Engineer: Which surface of the target does this nanobody cover? The target is CoA pyrophosphatase from Aquirufa, possibly just one domain of it.

Target sequence: MKEFEPFKQIYRQILQKPEIKENAKQAAVAVLWVEIDEQEPHLILIERNQYDGHHSGQMALPGGKMDPTDQDLRETAAREVLEEIGVEIDSTSLEYITEHWIHVSNYWMTAFSIRINKKLSYDLNKREINRIFEIPVSFFQDSANLQPFEVSYDGNKILSPSFVYEGNLIWGATALIMYQLFHAEDN

Starting nanobody: QVQLVESGGGLVQPGGSLRLSCAASGFTFSSYAMTWVRQAPGKGPEWIATIYPNGGTVYADSTKGRFTISRDNAKNTLYLQMTSLKPEDTALYYCARLSLYLIGEERIDYRGPGTQVTVSS

Folding the sequences together gives this model.
């Protein structure tokens, strides 16, 4: 959509400055694409516990900060998925999607996806995660569900992608990743 | 110039109710997320609730179910309806405007002077 062109330009400019990534701390998130038999596939989002600070109560992808025991960011994503929702995934099966600079906290976030062909049993870390959402892929594919959401960047207001699923707002990095997966062209 | 002015505080008995108001001016109120924060004497600030431009709300666990945040964009006014008040709710309550940053981060960029709520028999 043309209304997101200012956001897309900012995103491209950040990617052209490798020093930003080099000076940032690393984080990883995972898009769990679950398809069981002939049922409609769904993605897993979590509602983070509001006790955990700035991002409390936001719908997010499972994931977190790289820690010294991780050999790479795929291991970061797999470890965090296990810790947060109790789901074991093979880190070597994670496929790169995109990356974003989380400017205020200075984290460089890498997003991966994995396809899962079995029903999941969850074991939520209730200290960090309030609940799980299993959101049909078709919800994100439907451009009628993609809505503009006003955010601040560099002292200006710009429009960014958002979604509202059953009354729950999806914005920020999570919405950007969903937008890039389902609605962005290759330029 | 951005201004936020709270009102509606006062002395109330335990179990009572109050409705706080925050009059906003100097900016496009409907375009900003707004939040309530409280500070008890000798304690740090405690976040209470946030309301986003689309109407979505998020509440702190300590007051969830007892406090309701709302806004009236036509009147440029933010509200906090408080019920079942307890002595530990005694604090200076202030409203604040949030900047919502592109990747999902939030920061308070302006706050009001606050209104005192005192819950005592």
């Amino acid at each position: 959509m043309k209304e997101f062109e200012p956001f897309k330009q900012i995103y491209r400019q950040i990617l052209q400055k490798p020093e930003i990534k080099e000076n940032a701390k690393q984080a990883a998130v995972a898009v769990l694409w679950v398809e069981i038999d002939e049922q409609e596939p769904h993605l897993i989002l979590i509602e983070r516990n509001q006790y955990d600070g700035h991002h409390s109560g936001q719908m997010a992808l499972p994931g977190g900060k790289m820690d010294p025991t991780d050999q790479d960011l795929r291991e970061t994503a797999a470890r965090e998925v296990l810790e947060e929702i109790g789901v074991e995934i093979d880190s070597t099966s994670l496929e790169y999607i995109t990356e974003h600079w989380i400017h205020v906290s200075n984290y460089w976030m890498t997003a991966f996806s994995i396809r899962i062909n079995k029903k999941l049993s969850y074991d939520l870390n209730k200290r960090e995660i309030n609940r799980i959402f299993e959101i049909p892929v078709s919800f994100f594919q439907d451009s009628a569900n993609l809505q503009p959401f006003e955010v601040s960047y560099d002292g200006n207001k710009i429009l960014s992608p958002s979604f509202v699923y059953e009354g729950n707002l999806i914005w920020g990095a999570t919405a950007l990743i969903m937008y890039q997966l389902f609605h962005a062209e290759d330029n | 110039q951005v201004q936020l002015v709270e009102s509606g505080g006062g002395l109330v008995q335990p179990g009572g109710s109050l409705r706080l108001s925050c009059a906003a001016s100097g900016f496009t109120f409907s375009s900003y997320a707004m939040t309530w924060v409280r500070q008890a004497p000798g304690k740090g600030p405690e976040w209470i609730a946030t309301i986003y431009p689309n109407g979505g709300t998020v509440y702190a666990d300590s007051t969830k179910g007892r406090f309701t945040i709302s806004r009236d964009n036509a009147k440029n006014t933010l509200y906090l309806q408080m019920t079942s008040l307890k002595p530990e709710d005694t604090a200076l309550y202030y409203c604040a405007r949030l900047s919502l940053y592109l990747i999902g981060e939030e920061r308070i960029d302006y706050r009001g002077p606050g209104t005192q709520v005192t819950v005592s028999s």

Analyst: The modelled site spans several strands, their neighboring loops and some helical surface, with a mix of aromatic, aliphatic and polar side chains. The starting nanobody, however, has no reliable placement on it. All structures and binding outcomes here are computed, not measured. Residues are numbered sequentially along each chain, with no antibody scheme.

Engineer: Take the start as the working design, against which each mutant is judged until a better one replaces it. What does N54V do in the binder's CDR2?

Analyst: Predicted affinity is about the same, so Asn54 stays. Valine replaces a polar amide with a small, branched hydrophobic group, but neither version docks convincingly, which leaves no contacts to compare.

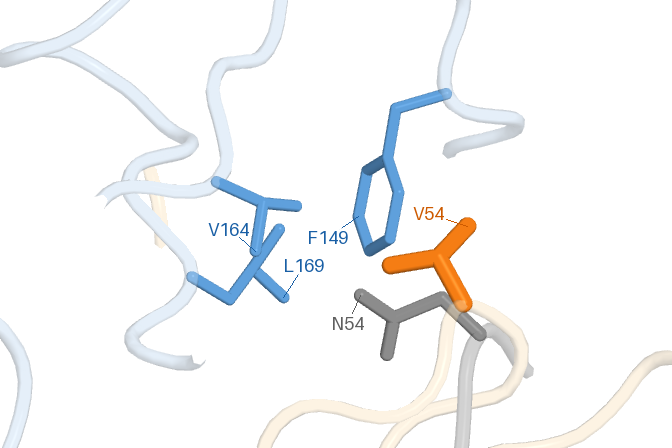
N54V with target Phe149, Val164 and Leu169, showing the old side chain in gray, the new one in orange and target residues in blue. These views use one predicted model apiece and draw its polar contacts as dashes; a bond that most other predictions lack is treated as absent in the text.

Engineer: What about G104S, in CDR3?

Analyst: Computed binding goes down, and the binder keeps Gly104. Serine adds a small polar side chain and narrows the shapes the backbone can adopt. Either could matter, but that is conjecture without a dependable pose for either design.

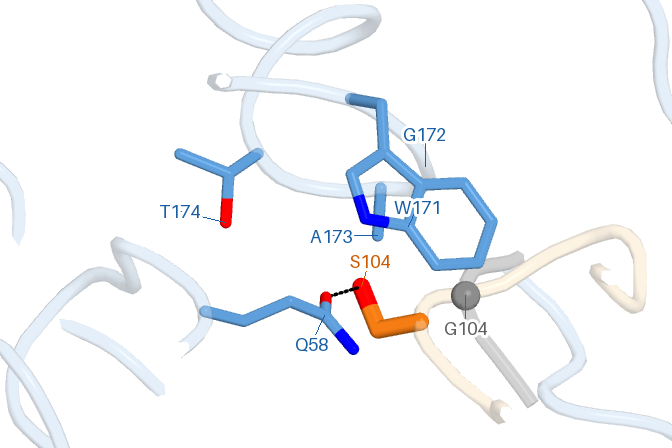
G104S with target Gln58, Trp171, Gly172, Ala173 and Thr174.

Engineer: And E105M, next door?

Analyst: This mutation is predicted to diminish binding and is dropped. Methionine offers similar length without glutamate's charge or its strong hydrogen-bond acceptors. The position may need those polar features, although both placements are too uncertain to identify a partner.

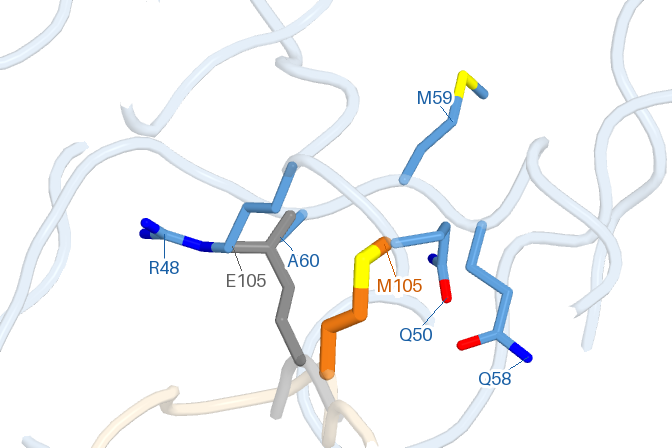
E105M, with the old binder laid onto the new pose, beside target Arg48, Gln50, Gln58, Met59 and Ala60.

Engineer: How does L100F fare in the same loop?

Analyst: Predicted affinity decreases, so the binder retains Leu100. Phenylalanine is also hydrophobic, but larger and flatter, which suggests that size or shape matters. Again, neither model is settled enough for contacts to explain the result.

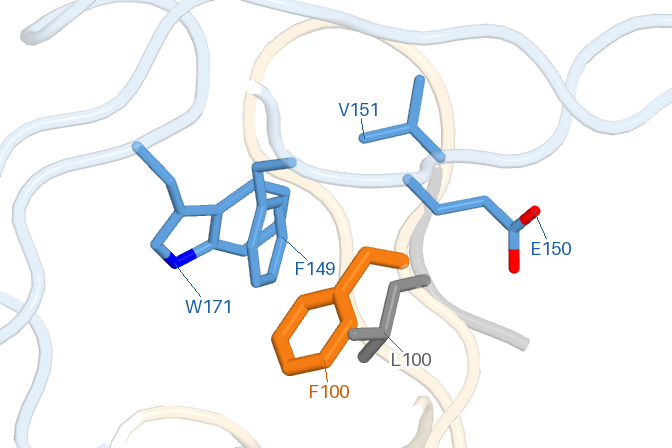
L100F with target Phe149, Glu150, Val151 and Trp171.

Engineer: Back in CDR2, what happens with P53Q?

Analyst: Computed binding goes up, and this mutant becomes the working design. With proline the nanobody has no clear placement. Now it has one, in which its Gln53 rests against target Phe149 and hydrogen-bonds to the backbone of target Glu150. Glutamine plausibly suits this strand because its methylene groups can lie against a ring while its amide reaches the main chain. Removing proline's backbone constraint may also help.

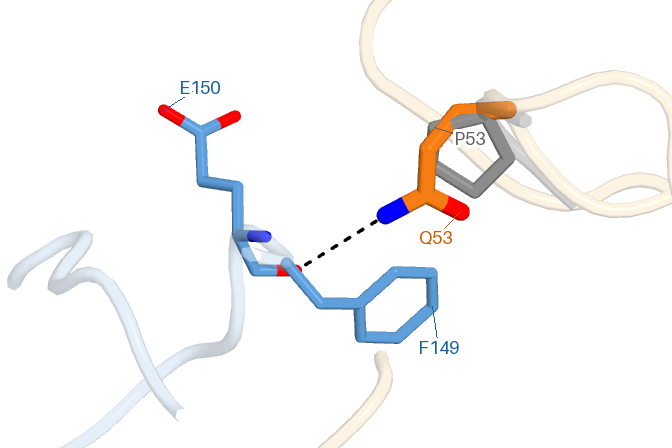
P53Q with target Phe149 and Glu150.

Engineer: With Gln53 in place, what does the neighboring N54E do?

Analyst: It is computed to be unfavorable, so the working design stands. The binder's Asn54 only grazes target Val164 and Leu169, and with glutamate the whole placement becomes uncertain. A charge may be costly beside those hydrophobic residues. Still, valine brings no gain in the starting background, so there is no evidence that hydrophobicity alone helps here.

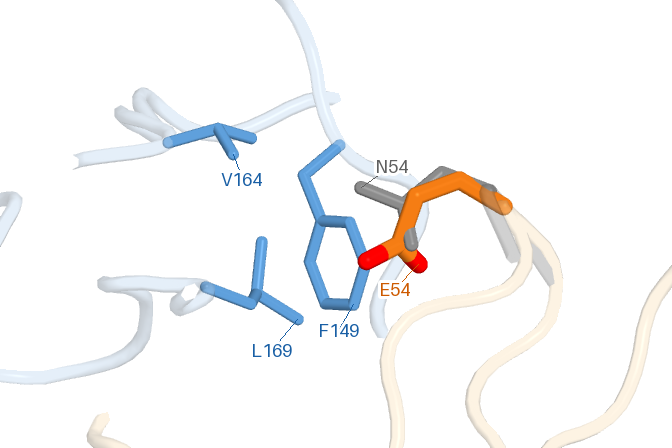
N54E with target Phe149, Val164 and Leu169.

Engineer: What is the result of I103G, in CDR3?

Analyst: Predicted affinity increases greatly, and the mutation joins P53Q in the working design. The binder's Ile103 lies against target His100, Ile102 and Ala173, with a main-chain hydrogen bond to the backbone of Ala173. Glycine gives up the packing but keeps that bond. Elsewhere, binder Val58 gains contact with target Ser56.

The likely lesson is that the backbone is the useful part of this residue. Isoleucine's branched side chain may crowd the site or restrict the loop, while glycine lets it settle. A side chain can touch the target and still be a liability.

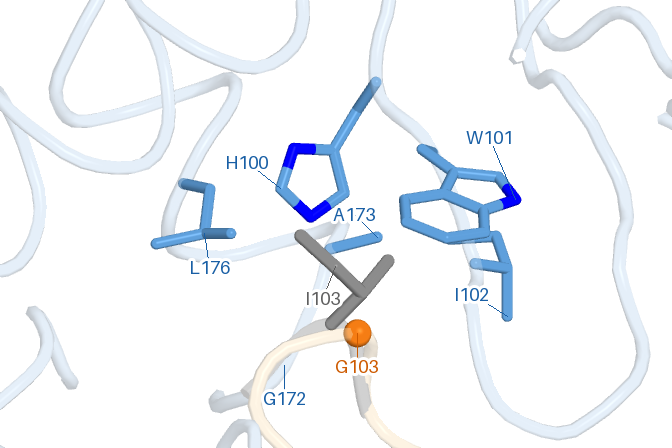
I103G with target His100, Trp101, Ile102, Gly172, Ala173 and Leu176.

Engineer: How about V58N, in CDR2?

Analyst: Computed binding is essentially unchanged, and Val58 remains. Valine sits against target Ser56 and Gly57, whereas asparagine just brushes those residues along with target Gln58 and Asn168. Since close packing can be traded for light contacts with little effect, this position seems fairly tolerant.

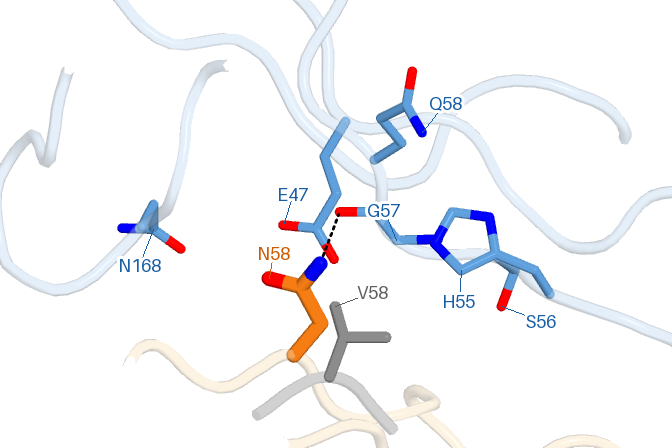
V58N with target Glu47, His55, Ser56, Gly57, Gln58 and Asn168.

Engineer: What does the charge reversal E105K do in CDR3?

Analyst: Predicted affinity decreases, so glutamate is kept. The binder's Glu105 fits against target Ile102, Val104 and Ser105, hydrogen-bonding to the backbone of the latter pair and to the Ser105 side chain. Lysine still touches target Ile102 and Val104 but loses those bonds, and a new contact between binder Tyr52 and target Phe149 does not make up the difference. This target loop appears to want a hydrogen-bond acceptor, which would also account for the methionine result.

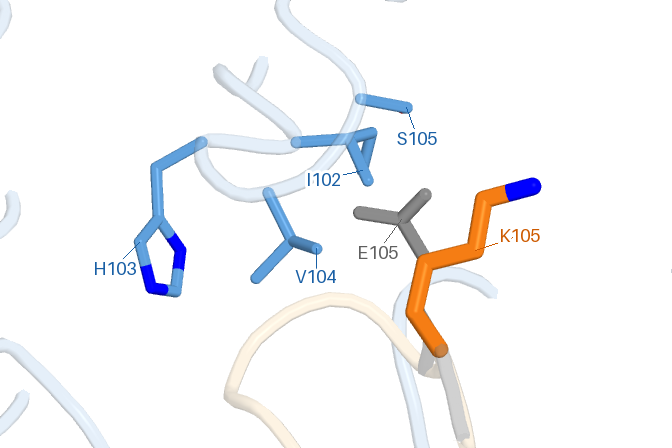
E105K with target Ile102, His103, Val104 and Ser105.

Engineer: And Y52L, in CDR2?

Analyst: Computed binding goes down sharply, and Tyr52 stays. This binder tyrosine hydrogen-bonds to target Ser56 while leaning on target Leu169 and Trp171. With leucine, the nanobody no longer has a trustworthy pose. Leucine has neither the broad ring nor the hydroxyl, so it probably cannot serve the hydrophobic and polar neighbors together. This mutant does not tell us which loss matters more.

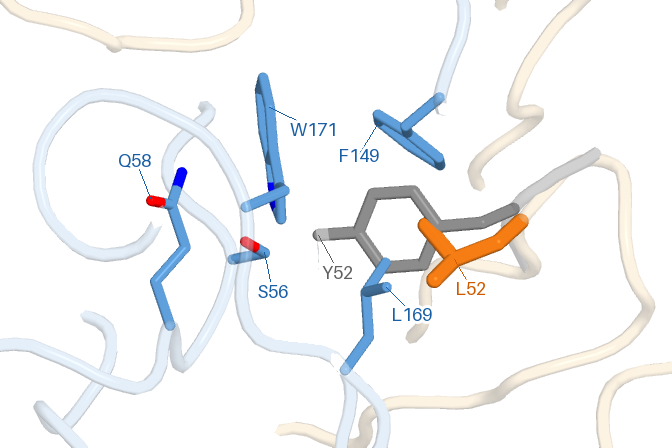
Y52L, laid onto the earlier design's pose, with target Ser56, Gln58, Phe149, Leu169 and Trp171.

Engineer: What comes of S99I, in CDR3?

Analyst: It is predicted to boost binding and is carried forward. The binder's Ser99 has no consistent contact with the target, and isoleucine only skims target Ser152. Meanwhile, binder Val58 loses its packing against target Ser56. These contacts do not explain the gain. A branched side chain might steady the loop's shape, but that is speculation.

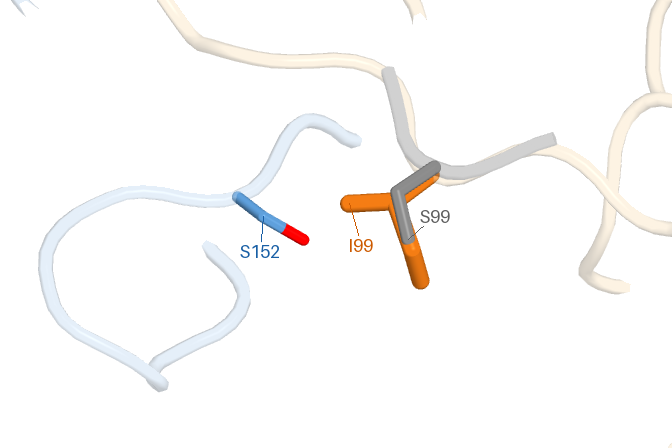
S99I with target Ser152.

Engineer: Further along CDR3, how does L102S compare?

Analyst: The mutation is computed to be unfavorable and is left out. The binder's Leu102 nestles among target Phe7, Val151, Tyr153, Ile158 and Leu176, and its backbone hydrogen-bonds to that of target Ser152. Serine preserves the bond but loses the packing, and binder Glu105 also stops packing against target Ser105. Serine is presumably too small and polar to fill this hydrophobic pocket.

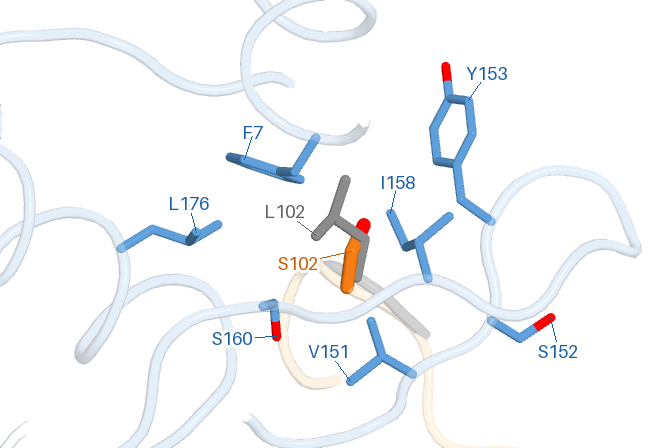
L102S with target Phe7, Val151, Ser152, Tyr153, Ile158 and Leu176.

Engineer: What about G104R, in that same loop?

Analyst: Predicted affinity decreases, so the working design keeps Gly104, whose backbone hydrogen-bonds to target Gln58. Arginine instead presses against target Ala60 and Trp171 and brings its positive charge near target Arg48.

Other contacts shift too. Binder Trp47, Asn54 and Leu102 pick up target His54, Phe149 and Gly172, respectively, but Leu102 loses target Val151 and Ile158 and its backbone bond to target Ser152. Repulsion and displacement of the loop may both contribute. Because uncharged serine is also unfavorable, the broader inference is that this position needs glycine's small size or flexibility.

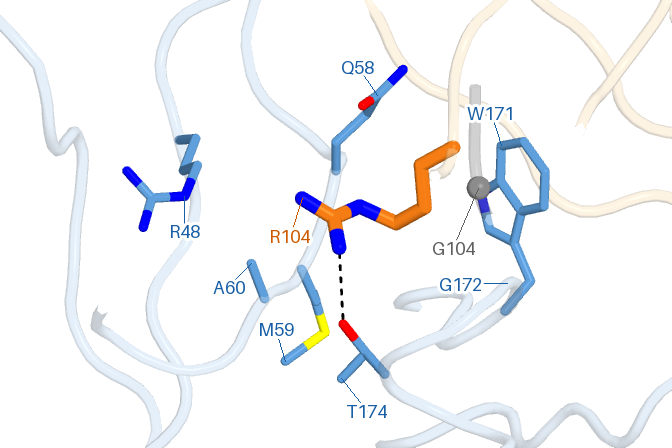
G104R with target Arg48, Gln58, Ala60, Trp171 and Gly172.

Engineer: How does Y101M turn out, also in CDR3?

Analyst: Computed binding goes down, and tyrosine is retained. The binder's Tyr101 spans target His103, Val104 and Ser152. Methionine holds on to His103 and Val104 but loses Ser152, while binder Glu105 gains contact with target His55. A broad, rigid ring probably bridges these separate stretches of the target better than a thin, flexible chain.

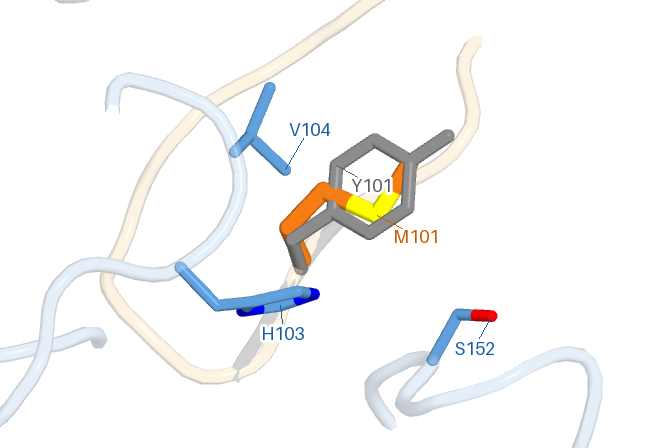
Y101M with target His103, Val104 and Ser152.

Engineer: What does G56V do in CDR2?

Analyst: It is computed to be favorable and enters the working design. The binder's Gly56 makes no lasting contact, whereas valine reaches target Val164 and Leu169, plausibly shielding that hydrophobic patch from water. Binder Pro45 and Trp47 also gain packing against target Gly53 and His55, respectively, and binder Glu106 gains a hydrogen bond to that histidine. Binder Tyr52 loses contact with target Trp171. The benefit may therefore include an adjustment in how the whole nanobody sits.

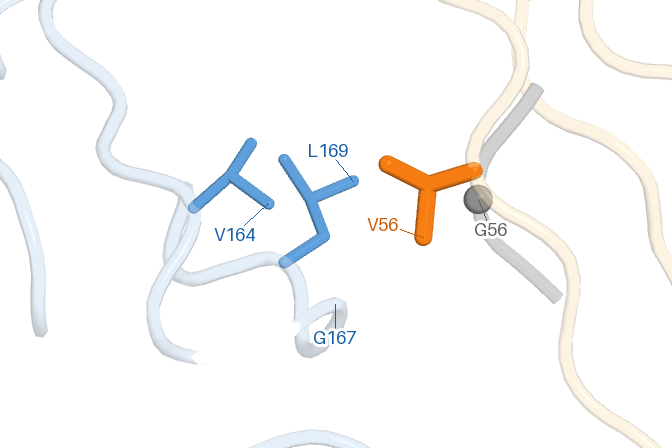
G56V with target Val164, Gly167 and Leu169.

Engineer: Which design ranks highest overall?

Analyst: The one combining P53Q, G56V, S99I and I103G. Its predicted affinity is far above that of the start, and its interface is modelled with confidence.

Final nanobody: QVQLVESGGGLVQPGGSLRLSCAASGFTFSSYAMTWVRQAPGKGPEWIATIYQNGVTVYADSTKGRFTISRDNAKNTLYLQMTSLKPEDTALYYCARLILYLGGEERIDYRGPGTQVTVSS

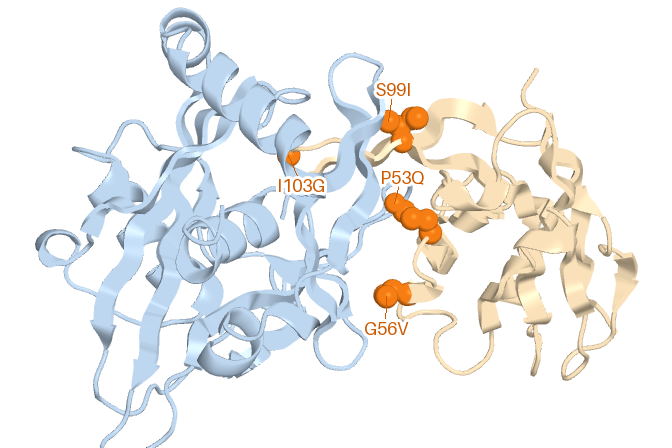
The whole final complex, with the target in pale blue, the binder in pale orange and the side chains that differ from the start as orange spheres.

Engineer: So what does this target want from a binder?

Analyst: The predictions favor a CDR3 that combines hydrophobic packing with backbone hydrogen bonds. Binder Leu100 lies against target Phe149 and Trp171, binder Leu102 fills the pocket formed by target Val151, Tyr153, Ile158 and Leu176, and both bond to the backbone of target Ser152. In the same binder loop, tyrosine is preferred at 101 and, for unclear reasons, isoleucine at 99. Glycines at 103 and 104 offer their backbones to target Ala173 and Gln58, and glutamate at 105 accepts hydrogen bonds from target Val104 and Ser105.

In the binder's CDR2, they favor aromatic Tyr52 against target Phe149 and Leu169, the amide of Gln53 reaching the backbone of target Glu150, and a small hydrophobic Val56 on target Val164 and Leu169. Binder position 58 appears more forgiving.

As for what to avoid in the binder, the predictions disfavor leucine at 52, proline at 53, glutamate at 54, phenylalanine at 100 and methionine at 101. They also argue against a small polar residue at 102, bulk at 103, even a small side chain at 104, and giving up the carboxylate at 105.